# Shaping a minibinder for dihydroneopterin aldolase

The target is dihydroneopterin aldolase, an enzyme of folate biosynthesis.

Target sequence: MPTSREVAIFEAGIKLGALYHQFVGTPVSLESAELLERAIERSVLSQPFVKSVHVSINKDLIKKSENRFGYCELEGKMLQVELFVEVEGETVRALLEVDETGYPLMRLEE

Starting binder, 81 residues: RPRRWPRRRRFVDDDGTTWFVLVTPDGLVLFWRIPPGGPLELLVVDLRDNPRTLEQVLDLMERGDDRRLVELRDELAAADR

The two are predicted to dock like this:
């Protein structure tokens, strides 16, 4: 039988992975970025075991990637996510953010 | 325990313009208009209080009925305005 902490770790990984794959490729502009942040947060909060989530989309990277009409597709490197998952009192904090090489990395934090 | 994630679909309207629709599990519906040579346009409809319409949107997206999606988008745009 997995412990509540083991289940929380597993669920946090599932949530971050699903979030990434569901939203990467979505159209985004500087004007719509905050609305998309809220849409991602609402989607993740509706999932089991999610205690809280914060999503930030890097507007500087949108600006660098936008076409001449002011939009691009959301890329993983633009996402910063902080996710708290709770199972039977065990809380796990997980992050999605770019590492020093620009790779969007998913990891656990205390 | 069943997980419900956002649904996404591209569709093409009557004038040939590509649209992208995303529906959050709690009923936020985002329609992006993606013209071939112009800015992105966004139509937002919140269907939290209209579960019947939300199920209609999700069903049309799942079936891939683009023509009906265009009609429903227009109805939702008119009701929102």
């Amino acid at each position: 039988m997995p412990t509540s902490r083991e289940v929380a770790i597993f669920e946090a990984g599932i949530k971050l992975g699903a979030l990434y794959h569901q939203f990467v490729g979505t159209p985004v502009s500087l004007e719509s970025a905050e609305l998309l942040e809220r849409a991602i947060e609402r989607s993740v909060l509706s999932q089991p075991f999610v205690k809280s989530v914060h999503v930030s989309i890097n507007k500087d990277l949108i600006k660098k990637s936008e076409n001449r009409f002011g939009y691009c597709e959301l890329e993983g490197k633009m996402l910063q996510v902080e996710l708290f998952v709770e199972v039977e009192g065990e809380t796990v904090r997980a992050l999605l953010e770019v590492d020093e090489t620009g790779y969007p990395l998913m990891r656990l934090e205390e | 325990r069943p997980r419900r994630w956002p649904r996404r679909r591209r569709f093409v309207d009557d004038d040939g313009t590509t649209w992208f629709v995303l529906v959050t599990p709690d009923g936020l519906v985002l329609f992006w208009r993606i013209p071939p040579g112009g800015p992105l346009e966004l139509l937002v409809v919140d269907l939290r209080d209209n579960p019947r319409t939300l199920e209609q949107v999700l069903d049309l997206m799942e079936r891939g009925d683009d023509r009906r999606l265009v009609e429903l988008r227009d109805e939702l745009a008119a009701a929102d305005r």

The target's site combines helical residues (H21 to F23, and a face running from S32 to S46), a stretch from V24 to S29, and nearby Q47, F69, Y71 and E73. Every structure and binding effect described here is computed, not measured. Each design makes substitutions in the current lead, initially the starting binder, and is compared with it.

## Design 1: W to H at position 5, F to Y at 20, L to H at 28, L to Y at 40

What follows from giving these hydrophobic positions more polar rings?

Prediction: Binding is much weaker. In the lead, W5 lies against target residues including A18 and V44, F20 against T26 and P27, L28 against A39 and R42, and L40 against P27, V28 and Y71. The variant has no reliable docking, and no single substitution can be blamed.

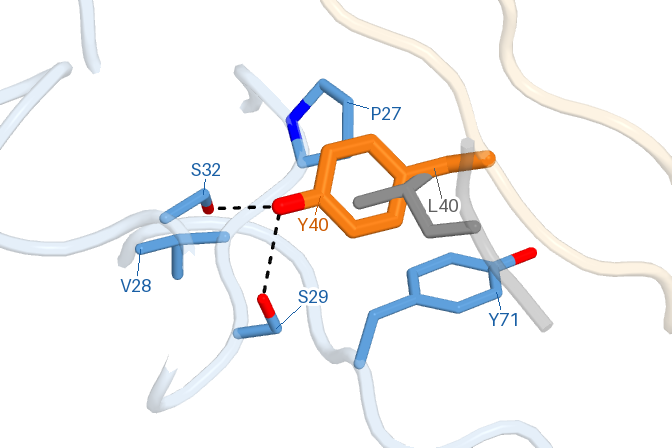
L to Y at binder position 40 near target P27, V28 and Y71, with the old side chain gray, the new one orange and target residues blue. The close-ups each come from a single predicted structure, whose polar contacts are dashed; a bond that most other predictions lack is treated as absent in the text.

## Design 2: V to I at position 44

How does an extra carbon on the fourth strand fare?

Prediction: The design ranks far worse. Binder V44 only grazes target L35, and the variant cannot be placed with confidence. So light a contact does not explain the loss.

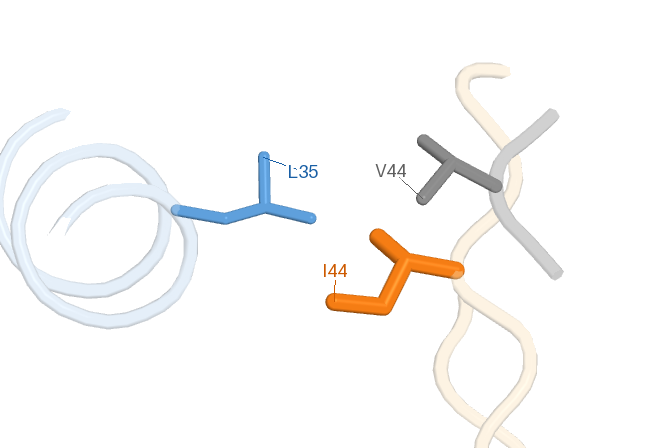
V to I at binder position 44 beside target L35.

## Design 3: G to I at position 38

What does a branched side chain do in this loop?

Prediction: Computed binding falls sharply, leaving no dependable complex. Binder G38 just brushes target F69 and Y71. Glycine permits backbone angles that isoleucine resists, so the loop's shape may suffer.

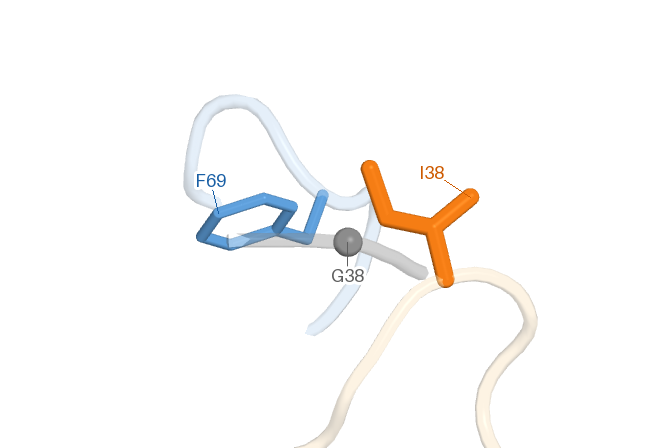
G to I at binder position 38 beside target F69.

## Design 4: R to H at position 3, P to F at 6, I to F at 34, L to W at 40

What is the effect of aromatic rings at these positions?

Prediction: The design underperforms in silico. Binder R3 originally meets target P48, P6 meets F23 and S43, I34 meets Y71, and L40 meets P27, V28 and Y71. Crowding is plausible, but the new arrangement is too uncertain to show it.

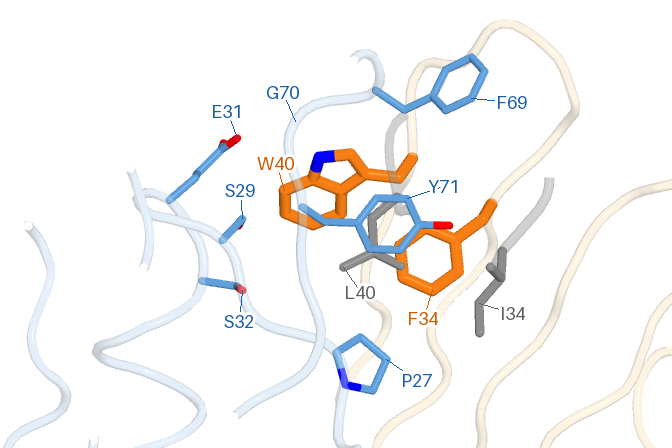
L to W at binder position 40 and I to F at 34, near target P27, F69 and Y71.

## Design 5: R to V at position 3, R to M at 8, F to K at 20, L to E at 28

What if charge leaves the first two positions and appears at the others?

Prediction: The design is predicted to bind far worse, with no credible docking. Binder R8 donates hydrogen bonds to the backbone of target H21, Q22 and V24, which methionine cannot do. R3 loses the side chain that meets target P48, and charges replace the hydrophobic F20 and L28. Any of these could contribute.

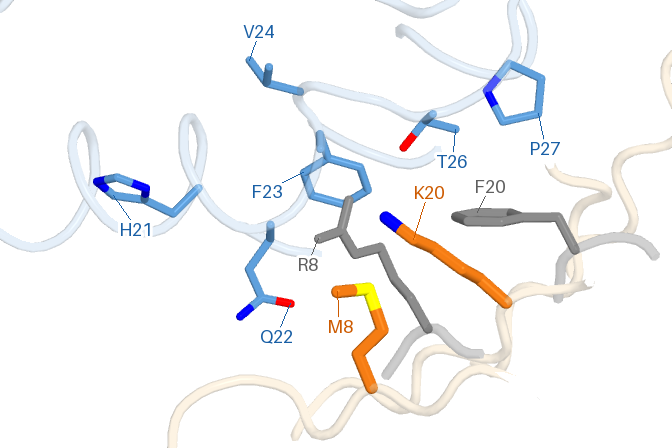
R to M at binder position 8 and F to K at 20, near target H21 to V24, T26 and P27.

## Design 6: W to T at position 32

How does a much smaller residue on the third strand compare?

Prediction: The design ranks better and becomes the current lead. Binder W32 covers target T26 and P27 and hydrogen-bonds to the P27 backbone, whereas threonine makes no lasting contact. Binder L42, however, now reaches target S32. Removing the bulky ring may let neighboring residues settle against the target.

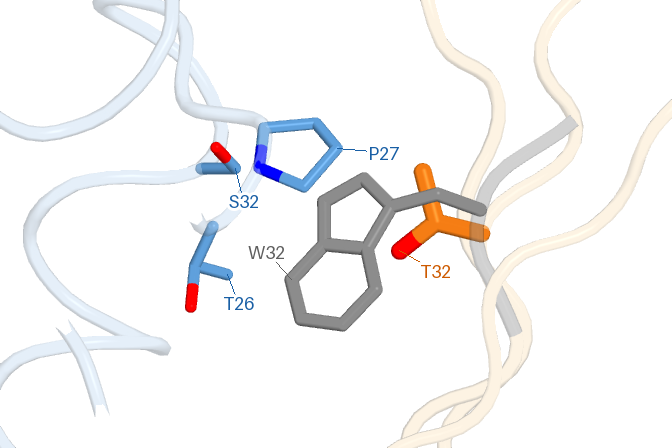
W to T at binder position 32 near target T26, P27 and S32.

## Design 7: D to N at position 46

What happens when this fourth-strand acid becomes an amide?

Prediction: Binding is much weaker. Binder D46 forms a salt bridge with target R42, while asparagine holds no steady contact. The binder shifts, R4 and W5 release target Q47, and P6 leaves F23. The charge pair probably helps position the binder.

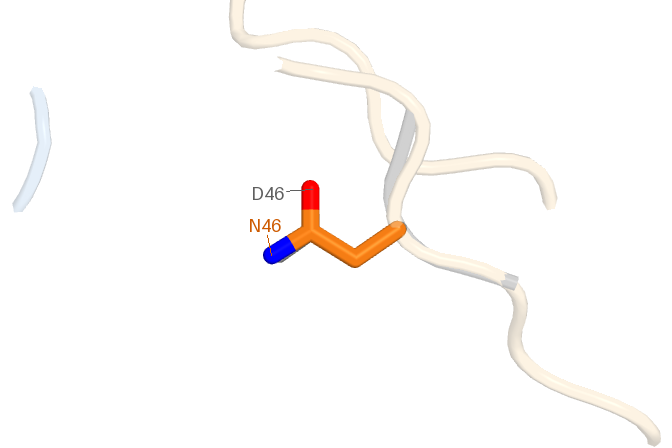
D to N at binder position 46, with the old binder overlaid on the new pose and no target residue close enough to draw.

## Design 8: I to W at position 34

How does the largest side chain fare on this strand?

Prediction: The design underperforms badly in silico. Binder I34 now sits against both target P27 and Y71, and the tryptophan variant finds no reliable placement. The ring may be too large for that space.

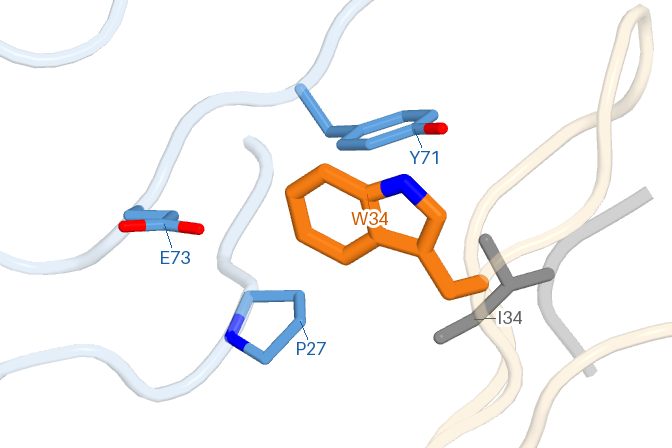
I to W at binder position 34 near target P27, Y71 and E73.

## Design 9: D to Q at position 46

And with a longer amide at position 46?

Prediction: The design ranks worse. The salt bridge to target R42 gives way to a faint touch. The binder moves, gaining contacts with target Q22, F23 and S46, while R4 and W5 lose Q47 and W5 loses A18. Both amides fall short, suggesting that the negative charge matters.

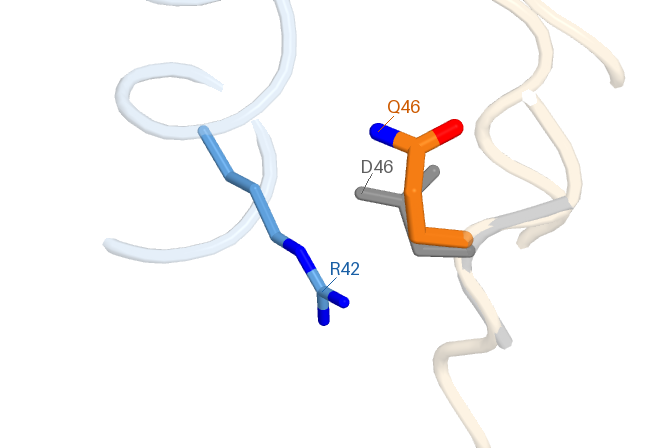
D to Q at binder position 46 beside target R42, with the old binder overlaid on the new pose.

## Design 10: D to T at position 26

What comes of replacing this loop acid with a small hydroxyl residue?

Prediction: Binding is much stronger, and this becomes the current lead. Binder D26 forms a salt bridge with target R42. Threonine instead hydrogen-bonds to the side chain and backbone of target S43 and nestles against S46 and Q47.

The binder shifts, so that its T24 also bonds to target S43 and touches F23, and its P25 meets Q22. R4 and W5 lose their hold on target Q47, and W5 on A18. Short-range hydrogen bonding seems to suit this spot better than a second acid for R42.

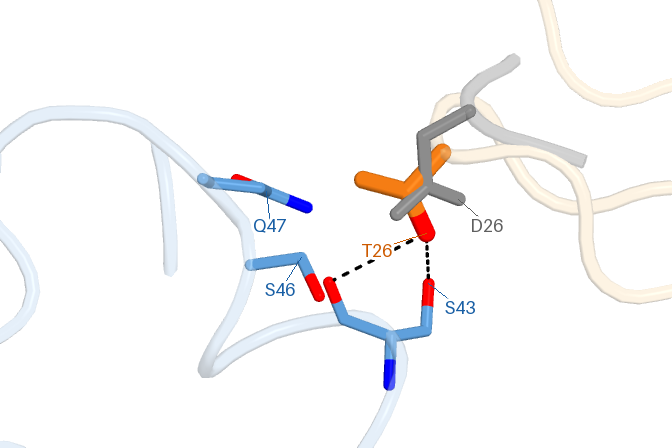
D to T at binder position 26 near target S43, S46 and Q47, with the old binder overlaid on the new pose.

## Design 11: P to A at position 6, T to R at 18, P to T at 25, V to A at 45

What results from replacing two loop prolines and two strand residues?

Prediction: The design outperforms the current lead in silico and replaces it. Binder A6 touches target Q22, where P6 had lost steady contact. T25 keeps the proline's contact with Q22 and adds a hydrogen bond through its own backbone, plausibly helped by the NH that proline lacks. Positions 18 and 45 have no steady contact before or after. Binder T32 also reaches target P27, and R48 reaches S46. The gain belongs to the set as a whole.

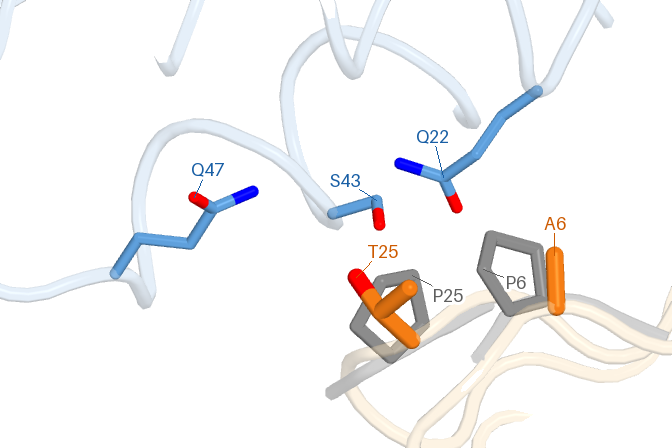
P to T at binder position 25 and P to A at 6, near target Q22, S43 and Q47.

## Design 12: F to E at position 20, T to R at 24, I to P at 34, D to N at 46

How does this mixture of strand substitutions fare?

Prediction: The design ranks far worse and has no trustworthy docking. It alters the binder residues facing target T26 and P27 (F20), F23 and S43 (T24), P27 and Y71 (I34), and R42 (D46). The asparagine was costly alone in an earlier lead, and proline may disrupt the strand.

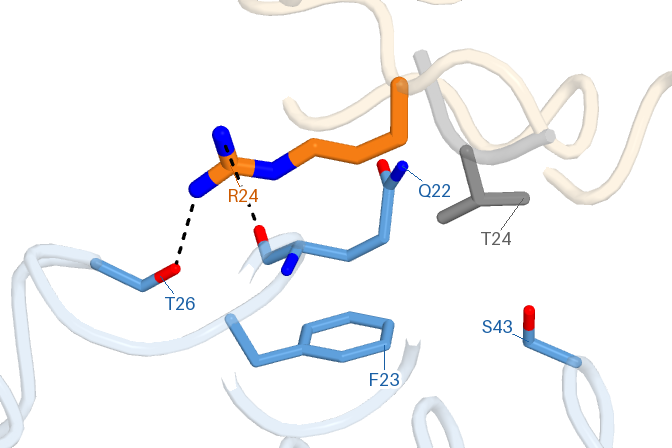
T to R at binder position 24 near target Q22, F23, T26 and S43.

## Design 13: P to I at position 36

What does isoleucine do in place of this loop proline?

Prediction: Binding is essentially unchanged, and the lead stays. Position 36 loses target F69, binder P35 loses F69 and Y71, and binder T26 loses its bond to the target S43 backbone. These contacts appear dispensable here.

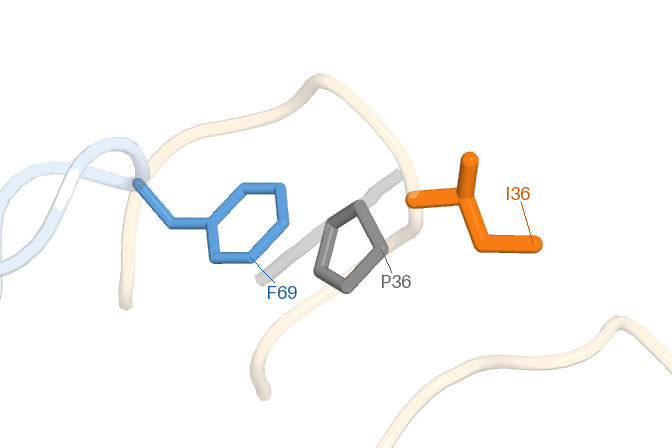
P to I at binder position 36 beside target F69.

## Design 14: R to M at position 8, F to L at 20, L to F at 42, R to Q at 48

What if two arginines are neutralized and two hydrophobic residues resized?

Prediction: The set is predicted to diminish binding greatly. In the lead, binder R8 bonds to the target H21 backbone, F20 covers T26 and P27, and L42 meets L35 and L36. Binder R48 bonds to target S46 and the R42 backbone despite the neighboring positive charge. Without a reliable model of the complex, the cause stays open.

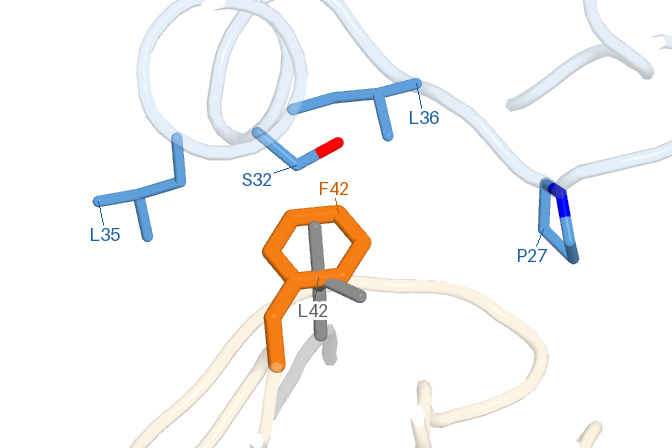
L to F at binder position 42 near target P27, S32, L35 and L36.

## Design 15: L to P at position 40

How does a compact, rigid residue compare in this loop?

Prediction: Binding is weaker. Binder L40 spans target P27, V28, S29 and Y71, while proline keeps only S29 and Y71. Binder L42 gains target S32, but P35 and P36 lose their aromatic partners. Those last losses cost little in design 13, so leucine's reach to P27 and V28 is the likelier explanation.

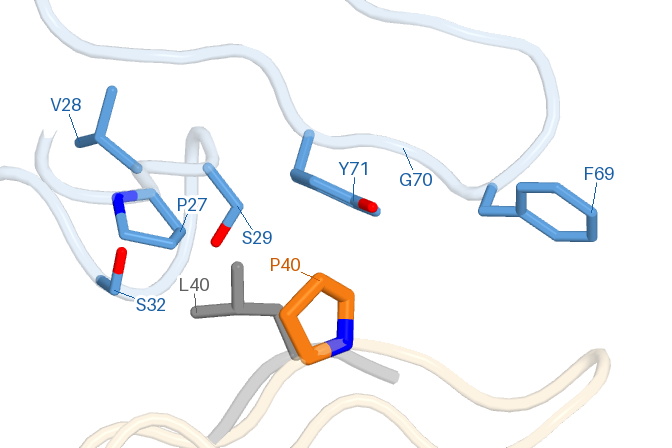
L to P at binder position 40 near target P27, V28, S29 and Y71.

## Design 16: A to L at position 6, L to K at 22, L to P at 40, L to F at 43

What happens when that proline comes with three other substitutions?

Prediction: The design is predicted to bind worse. Binder position 6 loses target Q22, while K22 keeps leucine's contact with target F23 and adds a bond to the Q22 backbone. P40 touches only target S29 and G70, and position 43 still makes no steady contact. Despite gains at target F69 and S32, binder R8 loses H21, R10 loses its salt bridge to E73, and F20 loses T26. The proline alone could account for a decline.

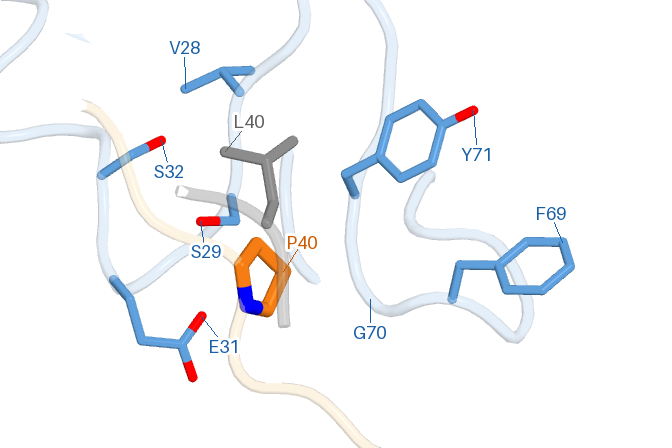
L to P at binder position 40 near target S29, G70 and Y71.

## Design 17: R to L at position 8, R to L at 10, T to G at 24, L to A at 40

What follows from removing two charges and trimming two side chains?

Prediction: The design ranks far worse, and its placement is uncertain. Leucines cannot reproduce the bonds from binder R8 and R10 to target H21 and E73. Glycine lacks the hydroxyl that meets target S43, and alanine has little of L40's reach. Their separate costs are unknown.

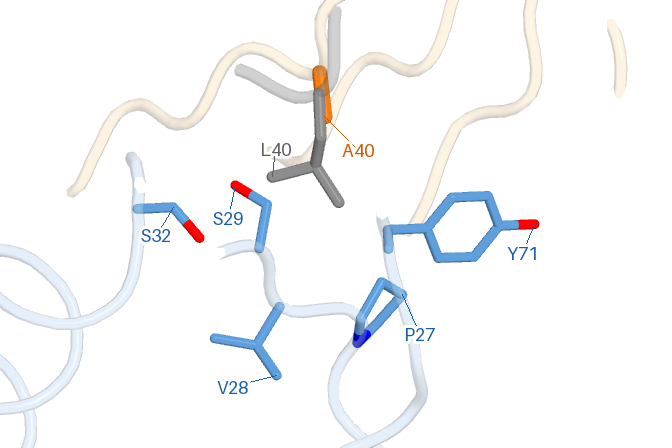
L to A at binder position 40 near target P27, V28 and Y71, with the variant overlaid on the earlier pose.

## The resulting binder

Design 11 is the best overall and is predicted to bind far better than the start, with a confidently modelled interface. It carries W to T at position 32, D to T at 26, P to A at 6, T to R at 18, P to T at 25 and V to A at 45.

Final sequence: RPRRWARRRRFVDDDGTRWFVLVTTTGLVLFTRIPPGGPLELLVADLRDNPRTLEQVLDLMERGDDRRLVELRDELAAADR

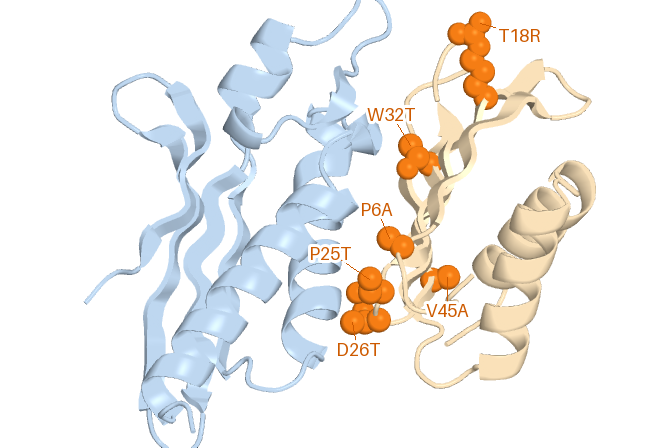
The final complex, with the target pale blue, the binder pale orange and side chains that differ from the start as orange spheres.

## What this target wants

Single substitutions give the clearest guidance. The predictions favor threonine at binder position 26 to hydrogen-bond with target S43, and aspartate at 46 to pair with target R42. Around target P27, V28 and Y71, they favor medium aliphatic residues at binder positions 34 and 40, with small threonine over tryptophan at 32.

With less certain individual weight, the model also uses binder F20 against target T26 and P27, L22 and T24 against F23, and A6 and T25 against Q22. Binder L28, L30, L42 and V44 cover the target helix around L35 and A39, while R8, R10 and R48 supply polar links.

The predictions argue against amides at binder position 46, tryptophan at 34, proline at 40, and isoleucine at 38 or 44.